User: The target is VacJ from Geobacteraceae: MLNRGLVIVSPKEPFRQWLLSLPEPIDVSLEEINEDRSAYLITEFEDDKHRDRVLTKSFKMIFEDQLVNWWTRNEDWPKKRDLPTFKKWFDLQFHSIVEDLVNDDLVDE

The starting nanobody, numbered sequentially like the target, is: QLQLVESGGGLVQAGGSMRLSCAASRNIYNYGVGWHRQAPGKQRELVAKITRRYPSYADSVKGRFTISRDNTKNTVYLQMNSLKVEDTAVYYCAAEDVDPDAEYWGQGTQVTVSS

Reply: Every structure and effect on binding here is a computational prediction, not a measurement.

User: Is p.Gly32Pro, in the binder's CDR1, harmful or helpful to the complex?

Reply: Very harmful, by prediction. The backbone of Gly32 hydrogen-bonds to target Thr72, whereas the proline candidate has no reliable placement. Proline's rigid ring and missing amide hydrogen probably suit this spot poorly.

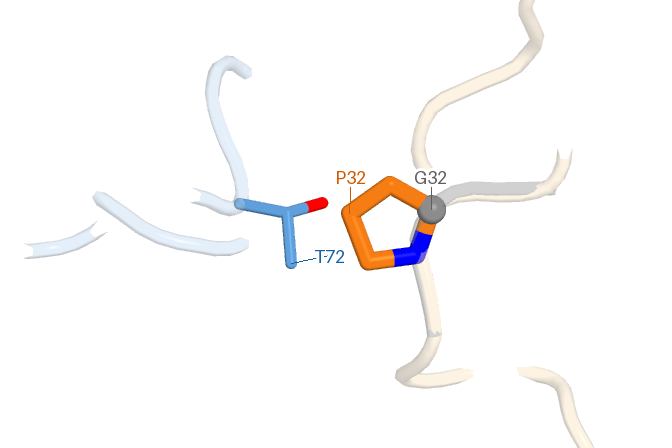
The swap p.Gly32Pro is overlaid on the earlier pose near target Thr72, with old in gray, new in orange and target residues in blue. Throughout, dashed lines are the polar contacts of just the one model drawn; a bond that most other predictions lack is treated as absent in the text.

User: What would you expect p.Val98Tyr, in CDR3, to do to binding?

Reply: Probably weaken it greatly. Val98 rests against target Val68 and Trp77, and its backbone hydrogen-bonds to Asn74. With tyrosine the complex becomes uncertain, perhaps because the ring is too bulky.

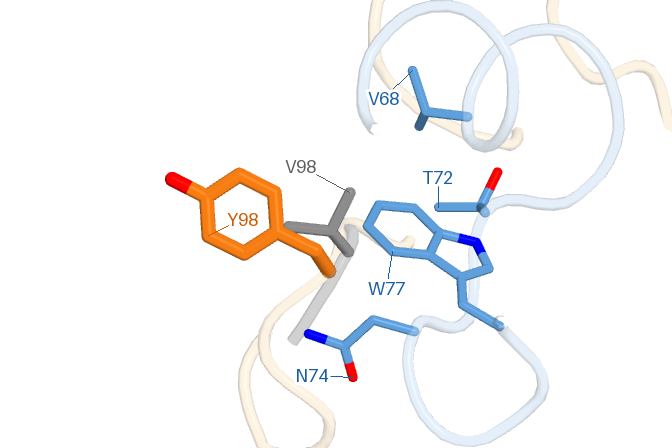
The earlier pose carries p.Val98Tyr beside target Val68, Thr72, Asn74 and Trp77.

User: Would p.Arg52His, in CDR2, bind any differently from the incumbent, still the starting design?

Reply: Yes, far more weakly, as modelled. Arg52 forms a salt bridge with target Asp65 and both hydrogen-bonds and packs with Asn69. Histidine gives no dependable arrangement, and plausibly lacks the reach and charge for this helical patch.

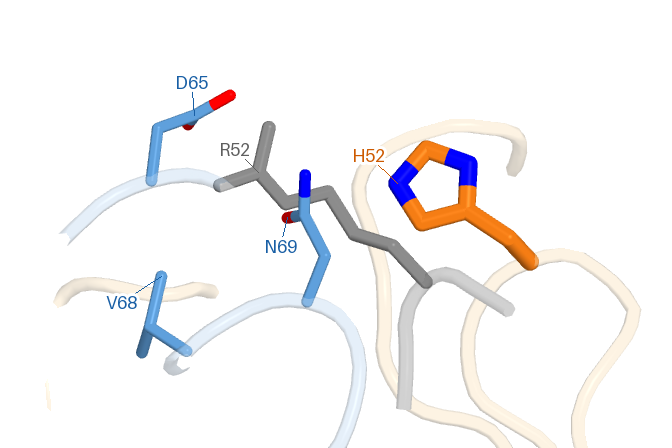
Target Asp65, Val68 and Asn69 accompany p.Arg52His.

User: Does p.Glu96Gln, in CDR3, help or harm?

Reply: It is predicted to harm. Glu96 lies against target Thr72 and Arg73, pairing with the latter's positive charge. Glutamine leaves the docking unresolved. Since it is similar in size but neutral, the charge appears to matter.

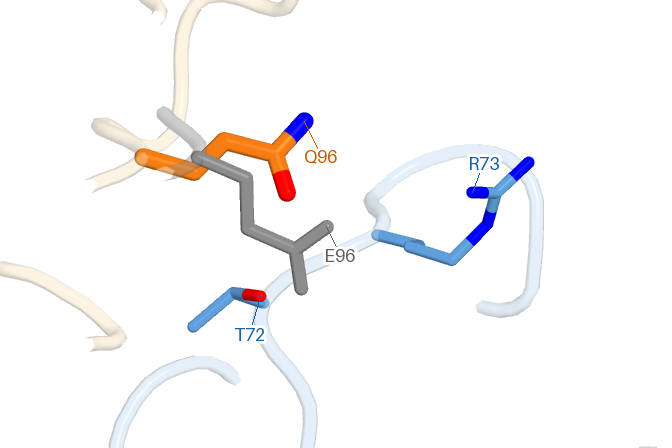
The swap p.Glu96Gln appears with target Thr72 and Arg73.

User: What should p.Arg53Ser, in CDR2, do to binding strength?

Reply: The prediction is weaker binding. Arg53 makes a salt bridge to target Asp36, hydrogen-bonds to Ser38 and the backbones of Asp36 and Asn69, and leans on Asn69 and Trp70. Serine yields no convincing complex and may be too short to span that surface.

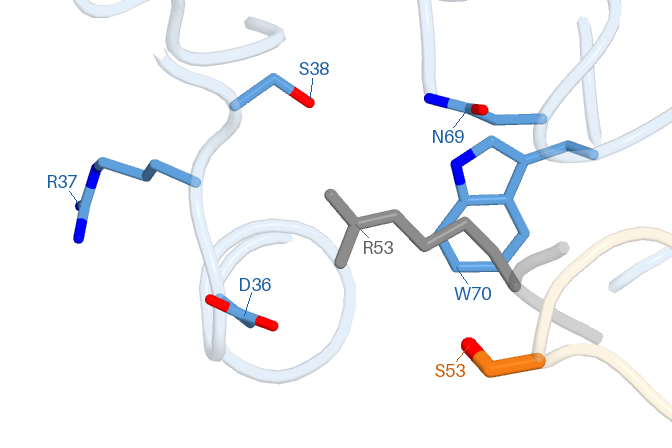
On the earlier pose, p.Arg53Ser is drawn with target Asp36, Ser38, Asn69 and Trp70.

User: Would p.Arg53Lys together with p.Val98Ala change binding?

Reply: Yes, it is expected to be stronger, and this candidate becomes the incumbent. Lys53 keeps the bonds to the target backbone and the packing on Asn69 and Trp70, but loses the Asp36 salt bridge and the Ser38 bond. Ala98 simply rests on target Asn74, giving up valine's hydrogen bonds and its contacts with Val68 and Trp77.

Elsewhere, the backbone of binder Asp99 gains a hydrogen bond to target Arg73, and binder Glu96 stops packing on target Thr72. These contacts do not clearly explain the gain, and neither swap can be credited alone.

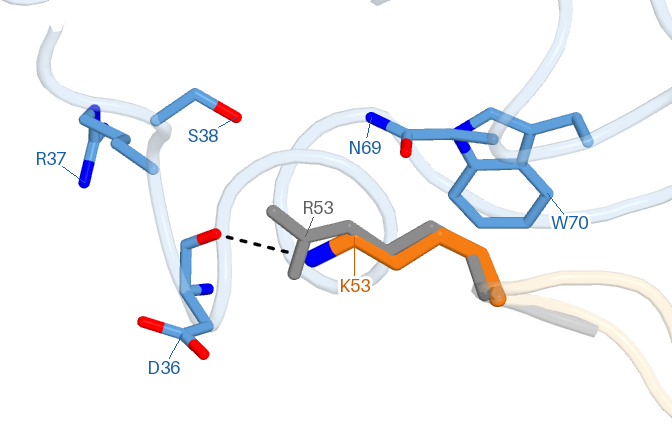
The p.Arg53Lys swap is shown with target Asp36, Ser38, Asn69 and Trp70.

User: Is p.Tyr31Val, in CDR1, helpful or harmful?

Reply: Strongly harmful, as computed. Tyr31 only grazes target Thr72, yet valine leaves the binder without a clear position. The contacts do not account for this, though the ring might support the loop's shape.

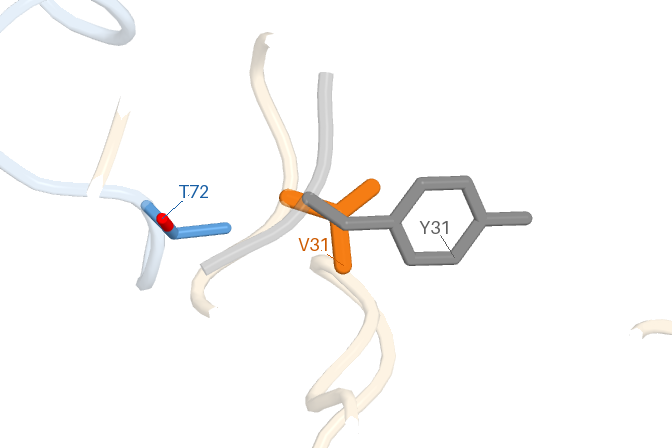
Target Thr72 appears with p.Tyr31Val, laid onto the earlier pose.

User: What do you expect from p.Arg52Tyr?

Reply: Much weaker predicted binding. Arginine engages target Asp65 and Asn69, while the tyrosine candidate cannot be placed with confidence. A neutral ring cannot replace the salt bridge, which fits the histidine result.

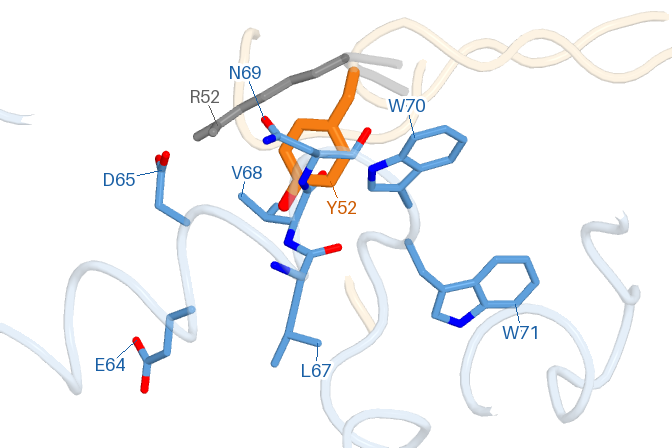
The swap p.Arg52Tyr is shown among target residues including Asp65, Val68, Asn69 and Trp70.

User: Would p.Asp99Phe, in CDR3, bind differently from the incumbent?

Reply: Yes, more strongly by prediction, so it is carried forward. Aspartate offers only a backbone hydrogen bond to target Arg73, whereas phenylalanine settles against target Glu64, Val68 and Trp77. Covering that partly hydrophobic patch is the likely benefit.

Nearby, binder Ala98 shifts its packing from target Asn74 to Thr72, binder Pro100 loses a backbone bond to target Arg73, and binder Asp101 comes close to the like-charged target Glu75.

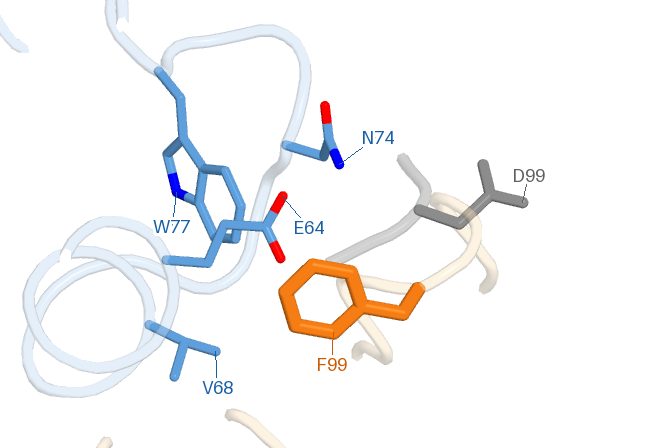
With the old binder laid onto the new pose, p.Asp99Phe appears beside target Glu64, Val68, Asn74 and Trp77.

User: Does pairing p.Asn30Ser in CDR1 with p.Tyr54Phe in CDR2 harm or help?

Reply: It harms the modelled complex severely. Asn30 only brushes target Val68 and Thr72, while Tyr54 packs against target Ile26, Val28 and Trp70. The pair leaves no trustworthy pose. The lost tyrosine hydroxyl could matter, but either swap may be responsible.

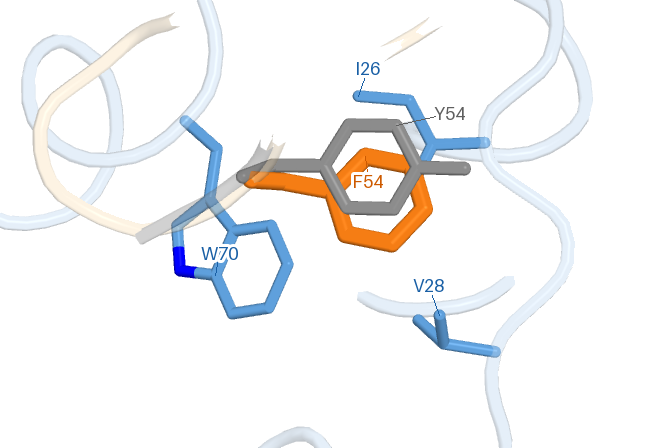
Target Ile26, Val28 and Trp70 accompany p.Tyr54Phe.

User: What would p.Tyr31Val do now that the incumbent carries Phe99?

Reply: It is again expected to weaken binding greatly. Tyrosine still makes only glancing contact with target Thr72, and valine again leaves the placement doubtful, consistent with a structural role for the ring.

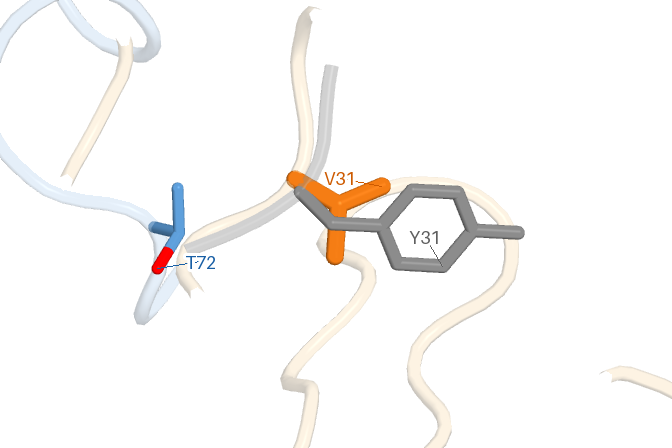
This p.Tyr31Val candidate is overlaid on the earlier pose beside target Thr72.

User: Would p.Tyr54Leu plus p.Phe99Ser alter binding?

Reply: Yes, the predicted binding is far weaker. The swaps remove one aromatic ring from target Ile26, Val28 and Trp70 and another from Glu64, Val68 and Trp77, and no reliable complex emerges. Lost hydrophobic coverage is plausible, though the two effects cannot be separated.

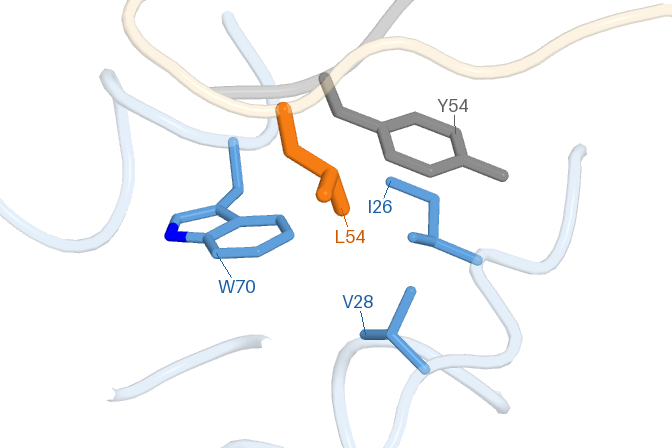
The p.Tyr54Leu swap appears with target Ile26, Val28 and Trp70.

User: Is p.Phe99Leu on its own harmful or helpful?

Reply: Harmful, by prediction. Leucine gives up the packing against target Glu64, Val68 and Trp77 and merely skims Arg73 and Asn74. Hydrophobicity alone seems insufficient, and the patch may need a broad, flat ring.

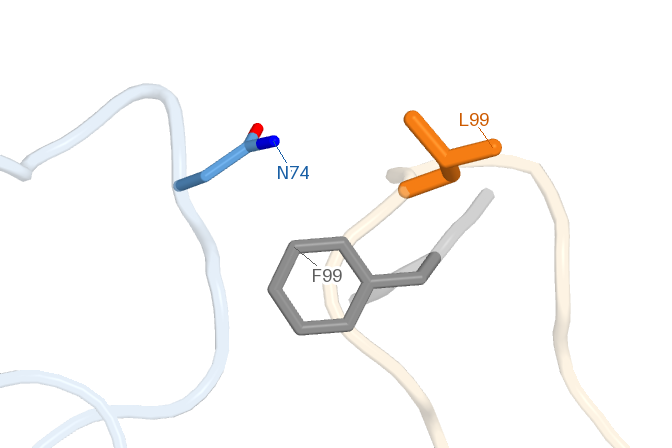
Target Asn74 is drawn with p.Phe99Leu, the old binder laid onto the new pose.

User: What effect do you expect from p.Glu96Arg?

Reply: A large drop in computed binding. In the incumbent, Glu96 hydrogen-bonds to target Thr72, forms a salt bridge with Arg73 and packs on both. Arginine produces no settled pose, probably because it would set one positive charge against another.

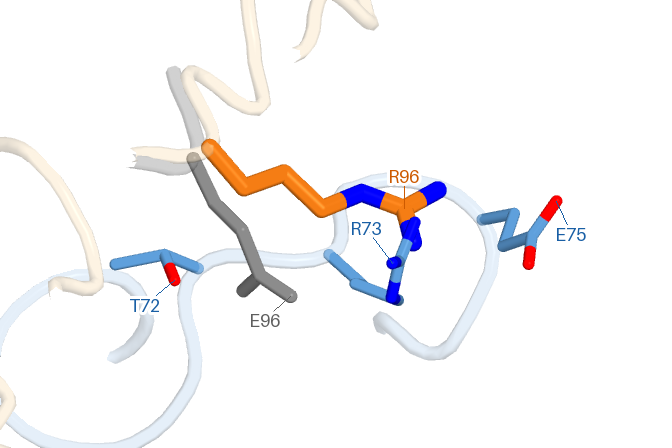
The earlier pose carries p.Glu96Arg near target Thr72, Arg73 and Glu75.

User: Would p.Arg52Lys with p.Glu103Asp, in CDR3, bind any differently?

Reply: Yes, more weakly, as modelled. Lys52 keeps the contacts with target Asn69 but loses the salt bridge to Asp65. Binder position 103, previously without a steady contact, gains a salt bridge to target Arg73. The new bridge may not repay the lost one, but neither swap is isolated.

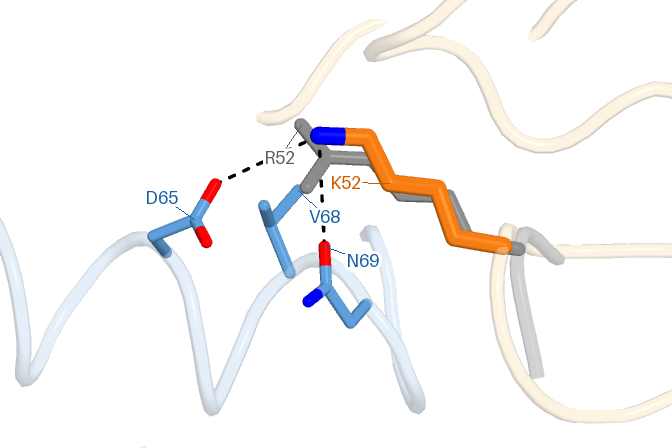
The p.Arg52Lys swap is shown with target Asp65, Val68 and Asn69.

User: Does p.Asp97Tyr, in CDR3, help or harm?

Reply: It is predicted to do great harm. Asp97 scarcely meets target Thr72, yet with tyrosine the docking is uncertain. The contacts offer little explanation, although a large ring could disturb the loop.

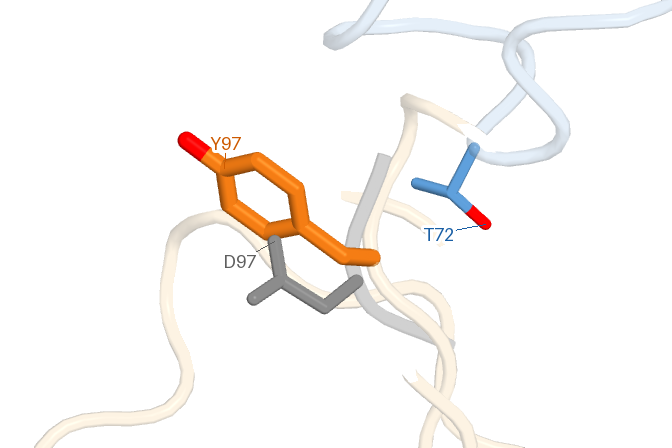
On the earlier pose, p.Asp97Tyr appears beside target Thr72.

User: What should p.Glu96Trp do to binding?

Reply: Weaken it sharply, according to the prediction. Tryptophan cannot reproduce glutamate's salt bridge to target Arg73, and the candidate finds no convincing position. Like glutamine and arginine, it points to a need for negative charge here.

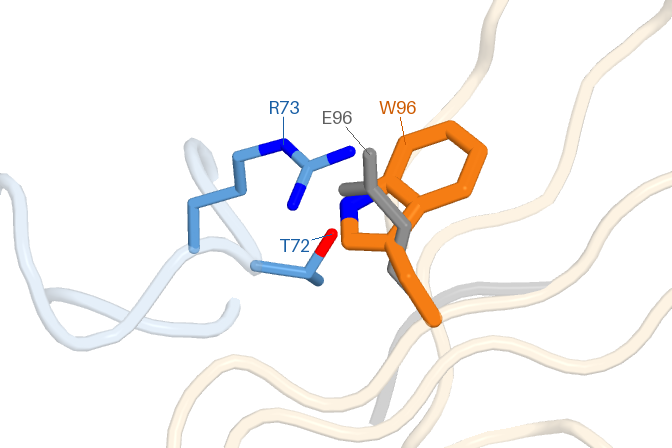
Target Thr72 and Arg73 accompany p.Glu96Trp, overlaid on the earlier pose.

User: Would p.Asp101Glu, in CDR3, bind differently from the incumbent?

Reply: Yes, more weakly by prediction. Both residues rest on target Asn74 and sit near the negative charge of Glu75, so the contacts do not explain the difference.

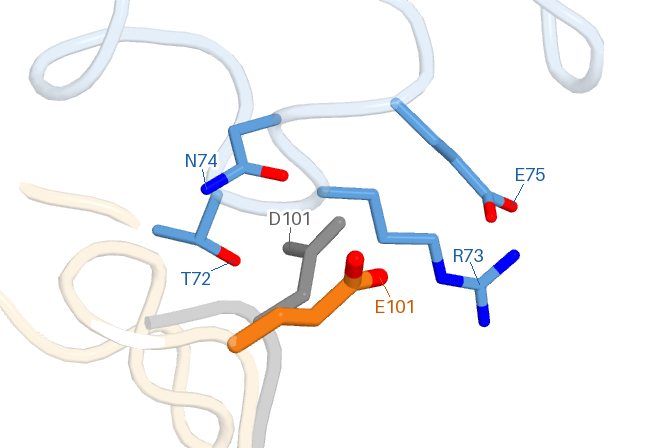
The swap p.Asp101Glu is drawn with target Thr72, Arg73, Asn74 and Glu75.

User: Is p.Pro100Glu, in CDR3, harmful or helpful?

Reply: Very helpful, as computed, and it becomes the incumbent. Neither residue touches the target consistently. However, binder Ala98 gains a backbone-to-backbone hydrogen bond with target Thr72, and binder Asp101 no longer sits close to target Glu75. Removing proline's constraint may let the loop fit better and ease that repulsion.

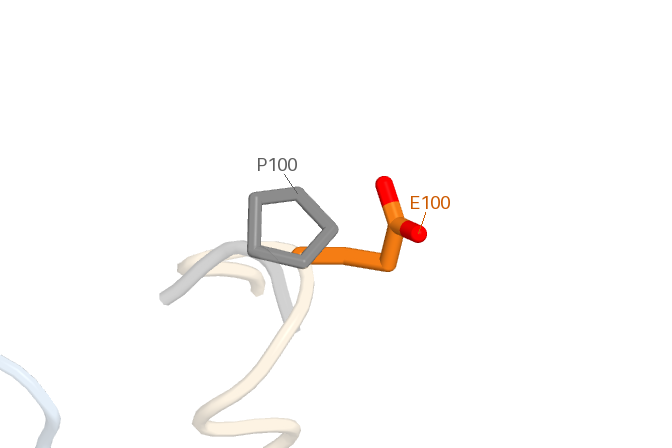
The swap p.Pro100Glu has no target residue close enough to draw.

User: Which candidate is best overall?

Reply: The one carrying p.Arg53Lys, p.Val98Ala, p.Asp99Phe and p.Pro100Glu. It ranks far above the start and has a confidently predicted interface.

Its sequence is: QLQLVESGGGLVQAGGSMRLSCAASRNIYNYGVGWHRQAPGKQRELVAKITRKYPSYADSVKGRFTISRDNTKNTVYLQMNSLKVEDTAVYYCAAEDAFEDAEYWGQGTQVTVSS

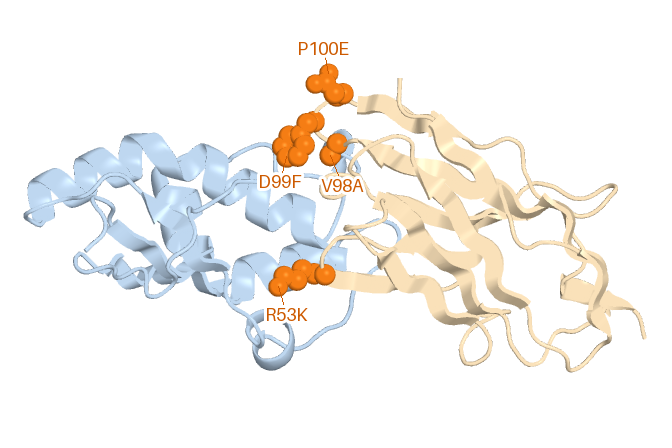
The whole final complex shows the target in pale blue and the binder in pale orange, with side chains that differ from the start as orange spheres.

User: What does this target want from a binder?

Reply: The predictions favor an interface carried by CDR2 and CDR3. In CDR2, Thr51 hydrogen-bonds to the target backbone at Asn69 and Trp70, and Arg52 pairs with target Asp65. A long, positive side chain at 53 reaches the backbone of target Asp36, while Tyr54 covers target Ile26, Val28 and Trp70.

In CDR3, they favor glutamate at 96 facing target Arg73, a small residue at 98, and phenylalanine at 99 against target Glu64, Val68 and Trp77. Glutamate is preferred to proline at 100, apparently through its effect on the loop.

They disfavor proline at binder position 32, rings at 52, serine at 53, loss of the acid at 96, bulk at 98, leucine at 99 and a longer acid at 101. They also favor keeping binder Tyr31 and Asp97, since a residue with little target contact is not necessarily free to change.